The binder covered a largely helical face of an anti-sigma factor antagonist from Zooshikella. Leucines and a phenylalanine made part of this surface hydrophobic, while a tyrosine and a cluster of basic side chains lay to one side.

Target sequence: MFIEGNFPSSLCITYKFNDQDVIAFKSDLDIKTVQAAHPLIERVIEEADSNVLVDMSAVNFIDSSGITALLYLYKRLIKANRTLSLIGVKEQPLHLLHLFGVNQVLTFYDSLDTCIQALSSPVNQV

Starting design, a minibinder of 65 residues in three helices: MTRAERRRELTELFYRPFRALRRAIRAGDEAEIRRVGRAVIAELRRPDEVDPEAILEGGRRAARD

Modelled complex:
Amino acid sequence: MFIEGNFPSSLCITYKFNDQDVIAFKSDLDIKTVQAAHPLIERVIEEADSNVLVDMSAVNFIDSSGITALLYLYKRLIKANRTLSLIGVKEQPLHLLHLFGVNQVLTFYDSLDTCIQALSSPVNQV
Amino acid sequence: MTRAERRRELTELFYRPFRALRRAIRAGDEAEIRRVGRAVIAELRRPDEVDPEAILEGGRRAARD
């Protein structure tokens, strides 16, 4: 149980939205941000059973460490029959993630609003 | 194979491609990024074969190199 439901940091926050867990990155998704986010990621995985949304709308850069973190999170969730979706991926992160092929295993939404509309339908459950 | 040996093998399976990925990103080598991605995603899709901690440890090692 968390004392602060919105325990913000300069790099990453987590919160609940429409009964989904949201991990919102506020900076480049690199080794520094990944390390800072690790306890929050573990909390979301271990203390909830909902699908997870990663809000990347404030993320202008991702490197190999960032990809590692997304794939780690994906594998943890799929083993628990939960999904991972990415929100607001743009510019360099969009290009790199598509080159790598992350879009083959994760759903990308342009915005949280678009994601809410999709998640309100049973046909979009995994 | 023992669990420890499998963990070590899986860590190597992710260390090498993540190191290659870091180099390919720096070089702008898009073909290499695609190649690495295809290989890693194929490994990830194997249910019950991949320990997620091996992904994390392999990536951490690659970032430090």

The binder's first two helices rested against the target's L71, L96, L99 and F100, and its third lay along the target's Y72 and K75. Each trial was compared with the parent sequence, the best design up to that point. All structures and effects on binding described here were computed, and none was measured.

Trial 1 combined G37S and P52D. The binder's G37, in helix 2, had only grazed the target's F100, whereas P52, in helix 3, had packed against the target's Y72, K75, R76 and K79. The pair was predicted to weaken binding greatly. No reliable bound structure emerged, so neither the new contacts nor the responsible substitution could be identified.

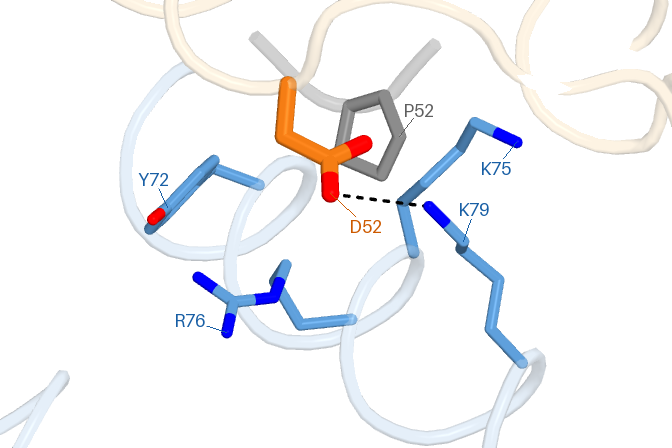
P52D is shown with the old side chain in gray, the new one in orange, and the target's Y72, K75, R76 and K79 in blue. In every panel, a dashed line is a polar contact in that particular model; a bond that most other predictions lack is treated as absent in the text.

Trial 2 made E9Q in helix 1 and R46Q in the loop after helix 2. E9 had no lasting contact with the target, and the backbone of R46 had hydrogen-bonded to the target's K75. Together they were expected to help, and both entered the parent sequence. Neither glutamine touched the target steadily, although the binder's R45 now packed against the target's V105. Removing a positive charge near a basic patch may have been favorable, but neither substitution was tested alone.

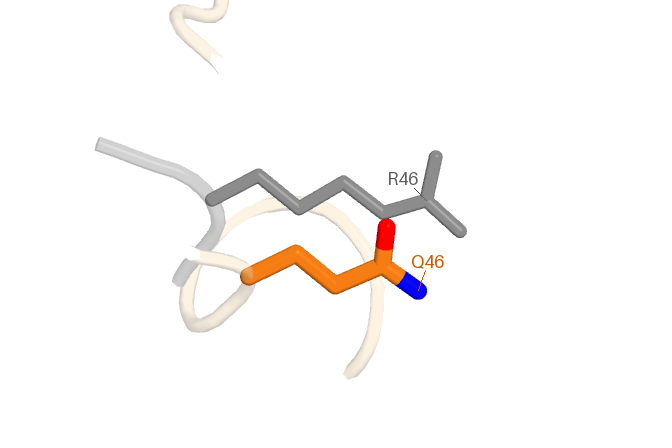
R46Q is shown with no target residue near enough to draw.

In trial 3, R34F replaced a helix 2 arginine that had leaned on the target's L99. Binding was predicted to weaken. The phenylalanine also packed on L99, so the contacts did not explain the loss. A hydrophobic neighbor did not guarantee that a more hydrophobic side chain would do better.

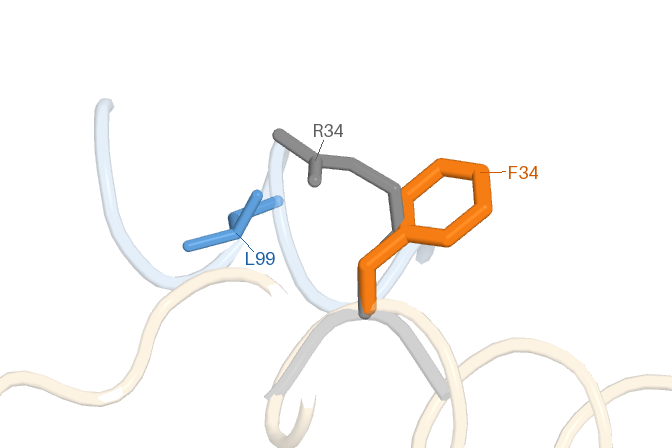
R34F is shown beside the target's L99.

Trial 4 used E49D to shorten a loop residue that made no steady target contact. Predicted binding stayed about the same, and the parent sequence was retained. The aspartate did form a salt bridge with the target's K79, but exposed charges already interact well with water, which may explain why pairing them gained so little.

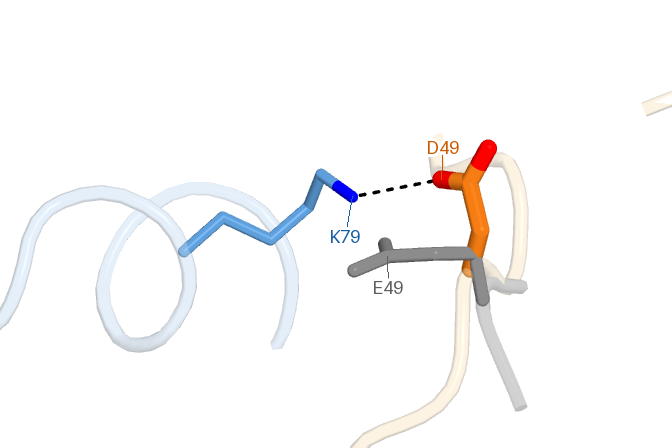
E49D is shown beside the target's K79.

Trial 5 paired I25F with A63V. In helix 1, I25 had packed against the target's D63, S64 and L96; in helix 3, the binder's A63 had brushed the target's I31 and S65. This combination was expected to hurt. F25 additionally reached the target's I67 and V63 packed on I31, but the binder's I33 lost the target's L96, and its R45 lost V105. The added bulk may have disturbed neighboring packing, though either substitution could have been responsible.

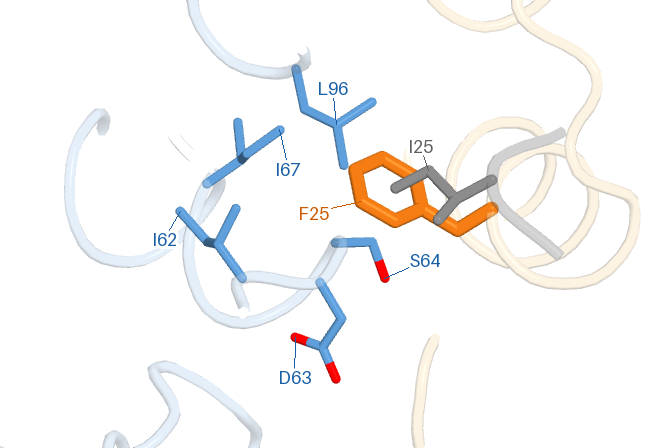
I25F is shown among the target's I62, D63, S64, I67 and L96.

Trial 6 made L56I in helix 3, where the leucine had rested on the target's Y72. No appreciable effect on binding was predicted, and the substitution was not kept. Isoleucine met the same ring, suggesting that this contact accepted either branching pattern.

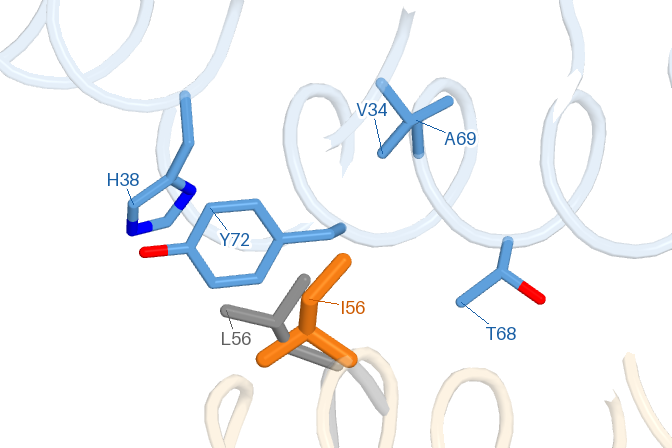
L56I is shown with the target's V34, H38, T68, A69 and Y72.

In trial 7, P52D alone replaced the proline that sat against the target's Y72, K75, R76 and K79. It was predicted to weaken binding sharply. The aspartate formed salt bridges with R76 and K79 but no longer packed on Y72 or K75. Nearby, the binder's E53 lost its hydrogen bond to the target's Y72, and I55 lost the target's L71. A short, charged side chain probably made a poor replacement for a nonpolar ring here, even with opposite charges within reach.

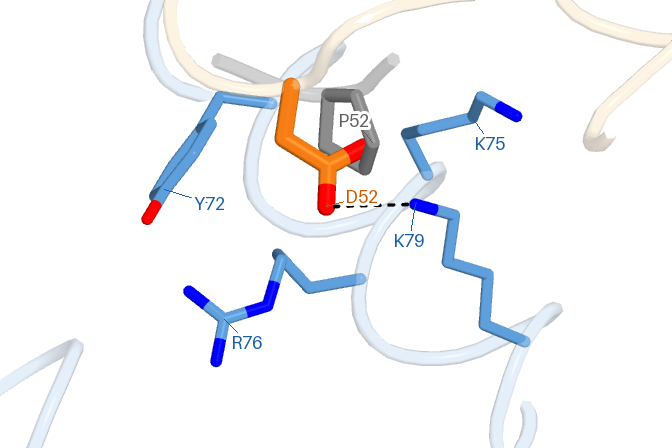
P52D is shown with the target's Y72, K75, R76 and K79.

Trial 8 joined A39E to P52D. A39, in helix 2, had no steady target contact, while P52 lay against the target's Y72 and basic cluster. The pair was expected to hurt considerably. E39 made no stable contact either. D52 touched Y72 this time and again bridged to R76 and K79, but the same contacts of the binder's E53 and I55 disappeared. Given trial 7, the aspartate probably accounted for the loss.

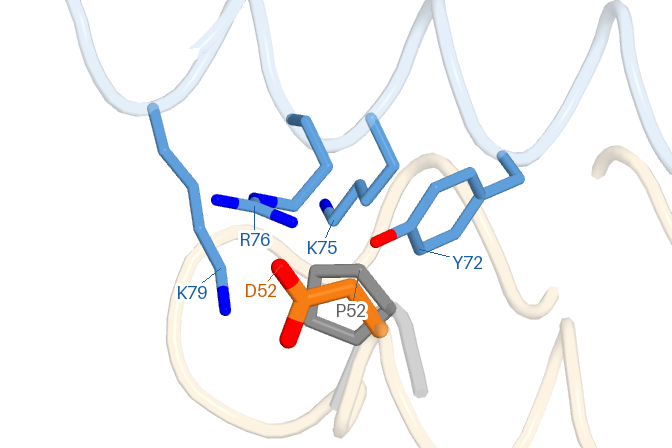
P52D is shown next to the target's Y72, K75, R76 and K79.

Trial 9 introduced L44G at the end of helix 2. The leucine side chain had packed on the target's L71, and its backbone had hydrogen-bonded to the target's K75. Much weaker binding was predicted. Glycine preserved the hydrogen bond but left nothing to pack against L71. That hydrophobic contact was probably important, and glycine's flexibility may also have loosened the helix.

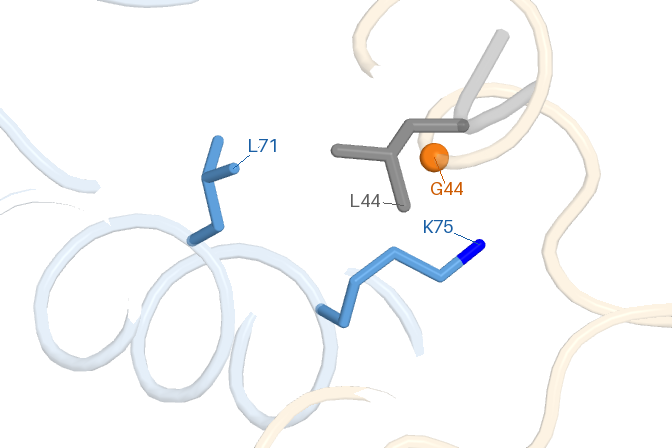
L44G is shown with the target's L71 and K75.

In trial 10, P17M changed a helix 1 residue with no persistent target contact. It was predicted to strengthen binding and was carried into the parent sequence. Methionine made no steady contact either, and the binder's I41 and R45 lost the target's V105 while I55 lost L71, so the contacts did not explain the gain. Proline lacks the amide hydrogen needed for helical hydrogen bonding, and replacing it may have steadied the helix that presented the binder's F18 and L21.

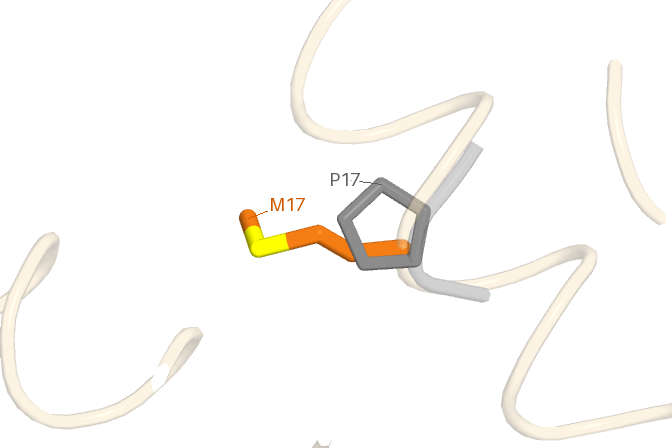
P17M is shown with no target residue close enough to appear.

Trial 11 made P52W and G59Q, both in helix 3. P52 had packed on the target's Y72, K75, R76 and K79, and G59 had scarcely touched the target's T68. The pair was expected to hurt badly. W52 contacted L71, Y72 and K75 but not R76 or K79, while Q59 packed on the target's S65 and hydrogen-bonded to T68. The binder's I55 came away from Y72 and K75, suggesting that one or both larger side chains had displaced the helix.

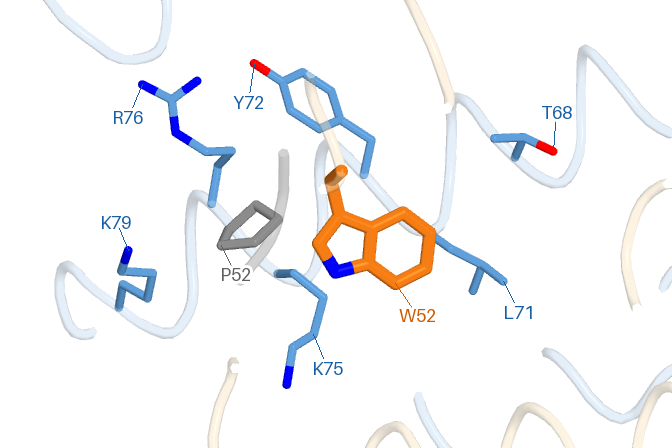
P52W is shown with the target's T68, L71, Y72, K75, R76 and K79.

Trial 12 tested L44I, at the leucine that packed on the target's L71 and bonded to K75 through its backbone. Predicted binding was essentially unchanged, so leucine stayed. Isoleucine preserved both interactions and also reached the target's Y74. Unlike glycine, a hydrophobic side chain of the same size apparently filled this site adequately.

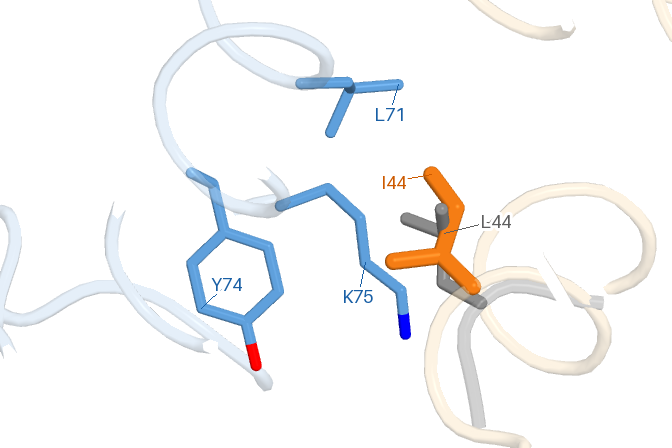
L44I is shown with the target's L71, Y74 and K75.

In trial 13, E30D shortened a helix 2 glutamate that had hydrogen-bonded to the target's H95 and packed on L99. It was expected neither to help nor to hurt appreciably, and was set aside. Aspartate kept the packing but lost the hydrogen bond, which therefore seemed to contribute little.

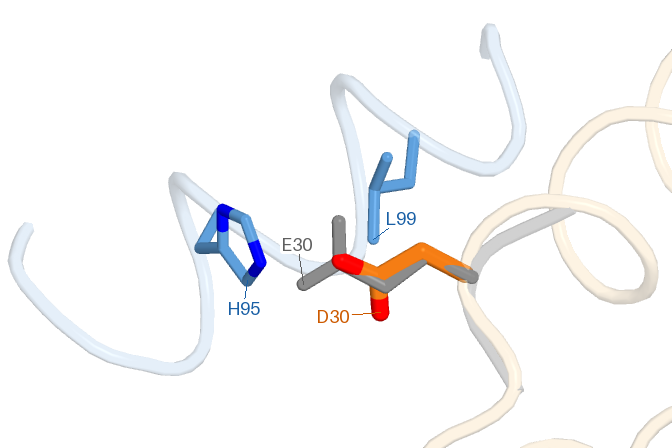
E30D is shown beside the target's H95 and L99.

Trial 14 made G59A, at the helix 3 glycine that lightly brushed the target's T68. The prediction for binding hardly moved, and glycine remained. The new methyl group packed on T68, so there seemed to be room for it but little to gain.

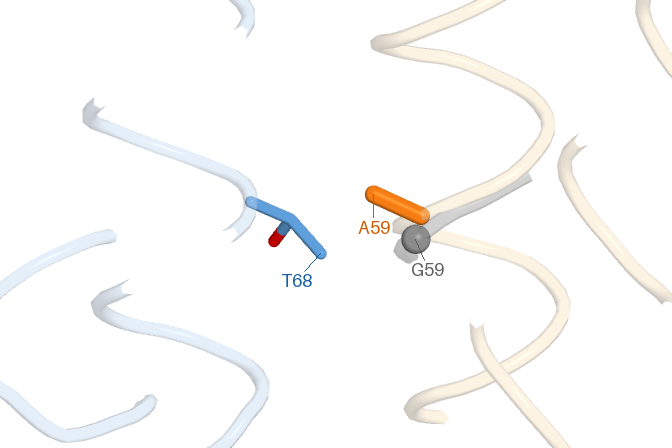
G59A is shown beside the target's T68.

Trial 15 combined L44W and P52Y. L44 had engaged the target's L71 and K75, and P52 the stretch from Y72 to K79. Binding was predicted to weaken substantially. W44 packed on the target's L71, Y74 and K75 and added a hydrogen bond to the backbone of L71, while Y52 retained the proline's partners. The contacts showed no obvious fault, though the extra bulk may have strained the fit.

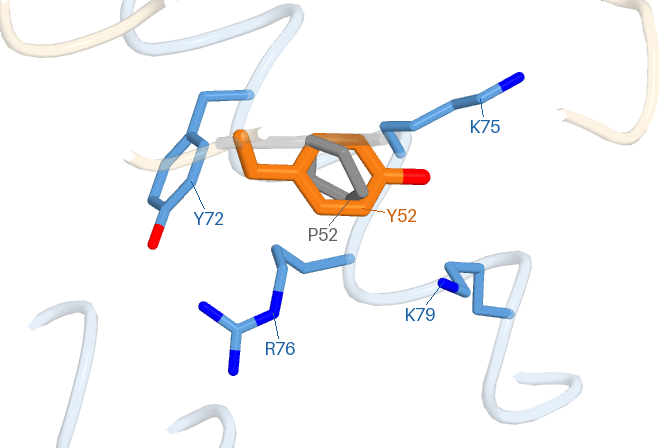
P52Y is shown with the target's Y72, K75, R76 and K79.

Trial 16 made V36I and R38E in helix 2, where both original residues had only skimmed the target's F100. Little change in binding was predicted, and neither was adopted. The new side chains stayed just as marginal, which probably explained why even a charge reversal was tolerated.

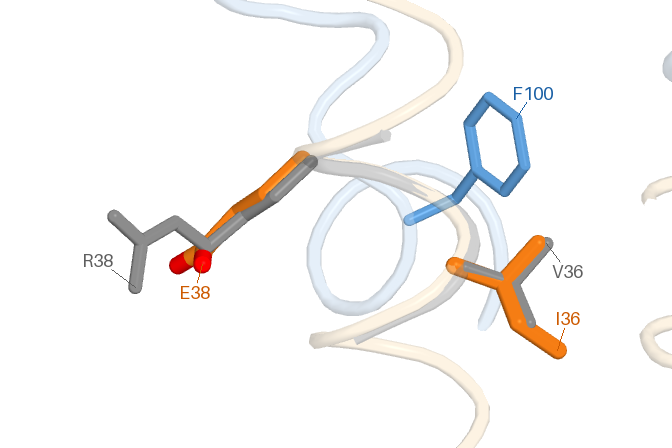
V36I and R38E are shown near the target's F100.

Trial 17 paired P52Y with R60K in helix 3. P52 had packed on the target's Y72, K75, R76 and K79, and R60 had grazed the target's H38. The pair was expected to leave binding about the same, and the parent sequence stood. Y52 packed on Y72, R76 and K79, while K60 had no steady contact. Proline thus appeared replaceable by a suitable ring, which made L44W the likelier cause of the loss in trial 15, although it was never tested alone.

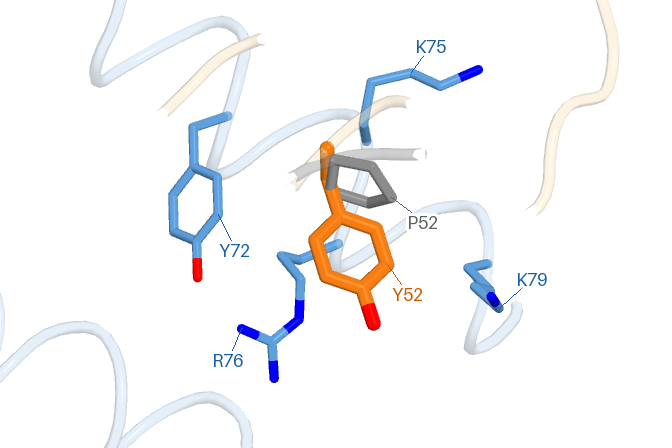
P52Y is shown against the target's Y72, K75, R76 and K79.

The best design came from trial 10 and carried E9Q, P17M and R46Q. It had a confidently modelled interface and was predicted to bind far more strongly than the starting design, although none of its new residues touched the target steadily.

Final sequence: MTRAERRRQLTELFYRMFRALRRAIRAGDEAEIRRVGRAVIAELRQPDEVDPEAILEGGRRAARD

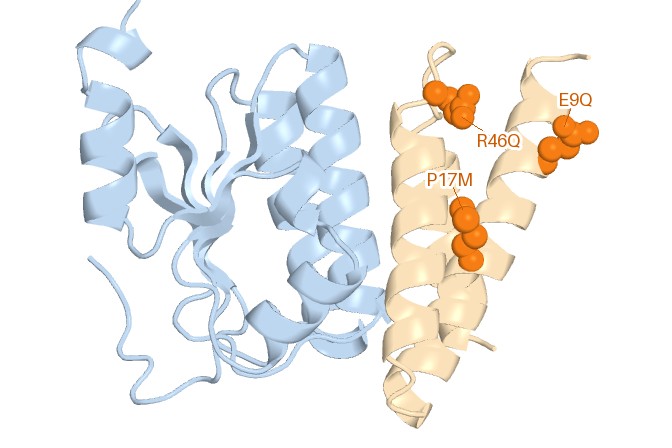
The final complex is shown with the target in pale blue, the binder in pale orange, and the side chains that differ from the start as orange spheres.

For this target, the predictions favored keeping the existing hydrophobic interface. The binder's F18 and L44 covered the target's L71; L21, I25, I33 and V40 covered the patch around L96, L99 and F100; and P52, I55 and L56 gathered around Y72. Of these binder positions, only 25, 44, 52 and 56 were varied. Leucine or isoleucine suited positions 44 and 56, and position 52 accepted proline or, alongside R60K, tyrosine. Away from the direct contacts, the predictions favored methionine over proline at 17 and the pair of glutamines at 9 and 46.

They argued against glycine at binder position 44, aspartate at 52 despite its salt bridges, and phenylalanine at 34. They also disfavored tryptophan at 44 or 52 and phenylalanine at 25, less certainly because each came with another substitution. Overall, they favored well-fitting nonpolar side chains on this surface over extra bulk or extra charge pairs.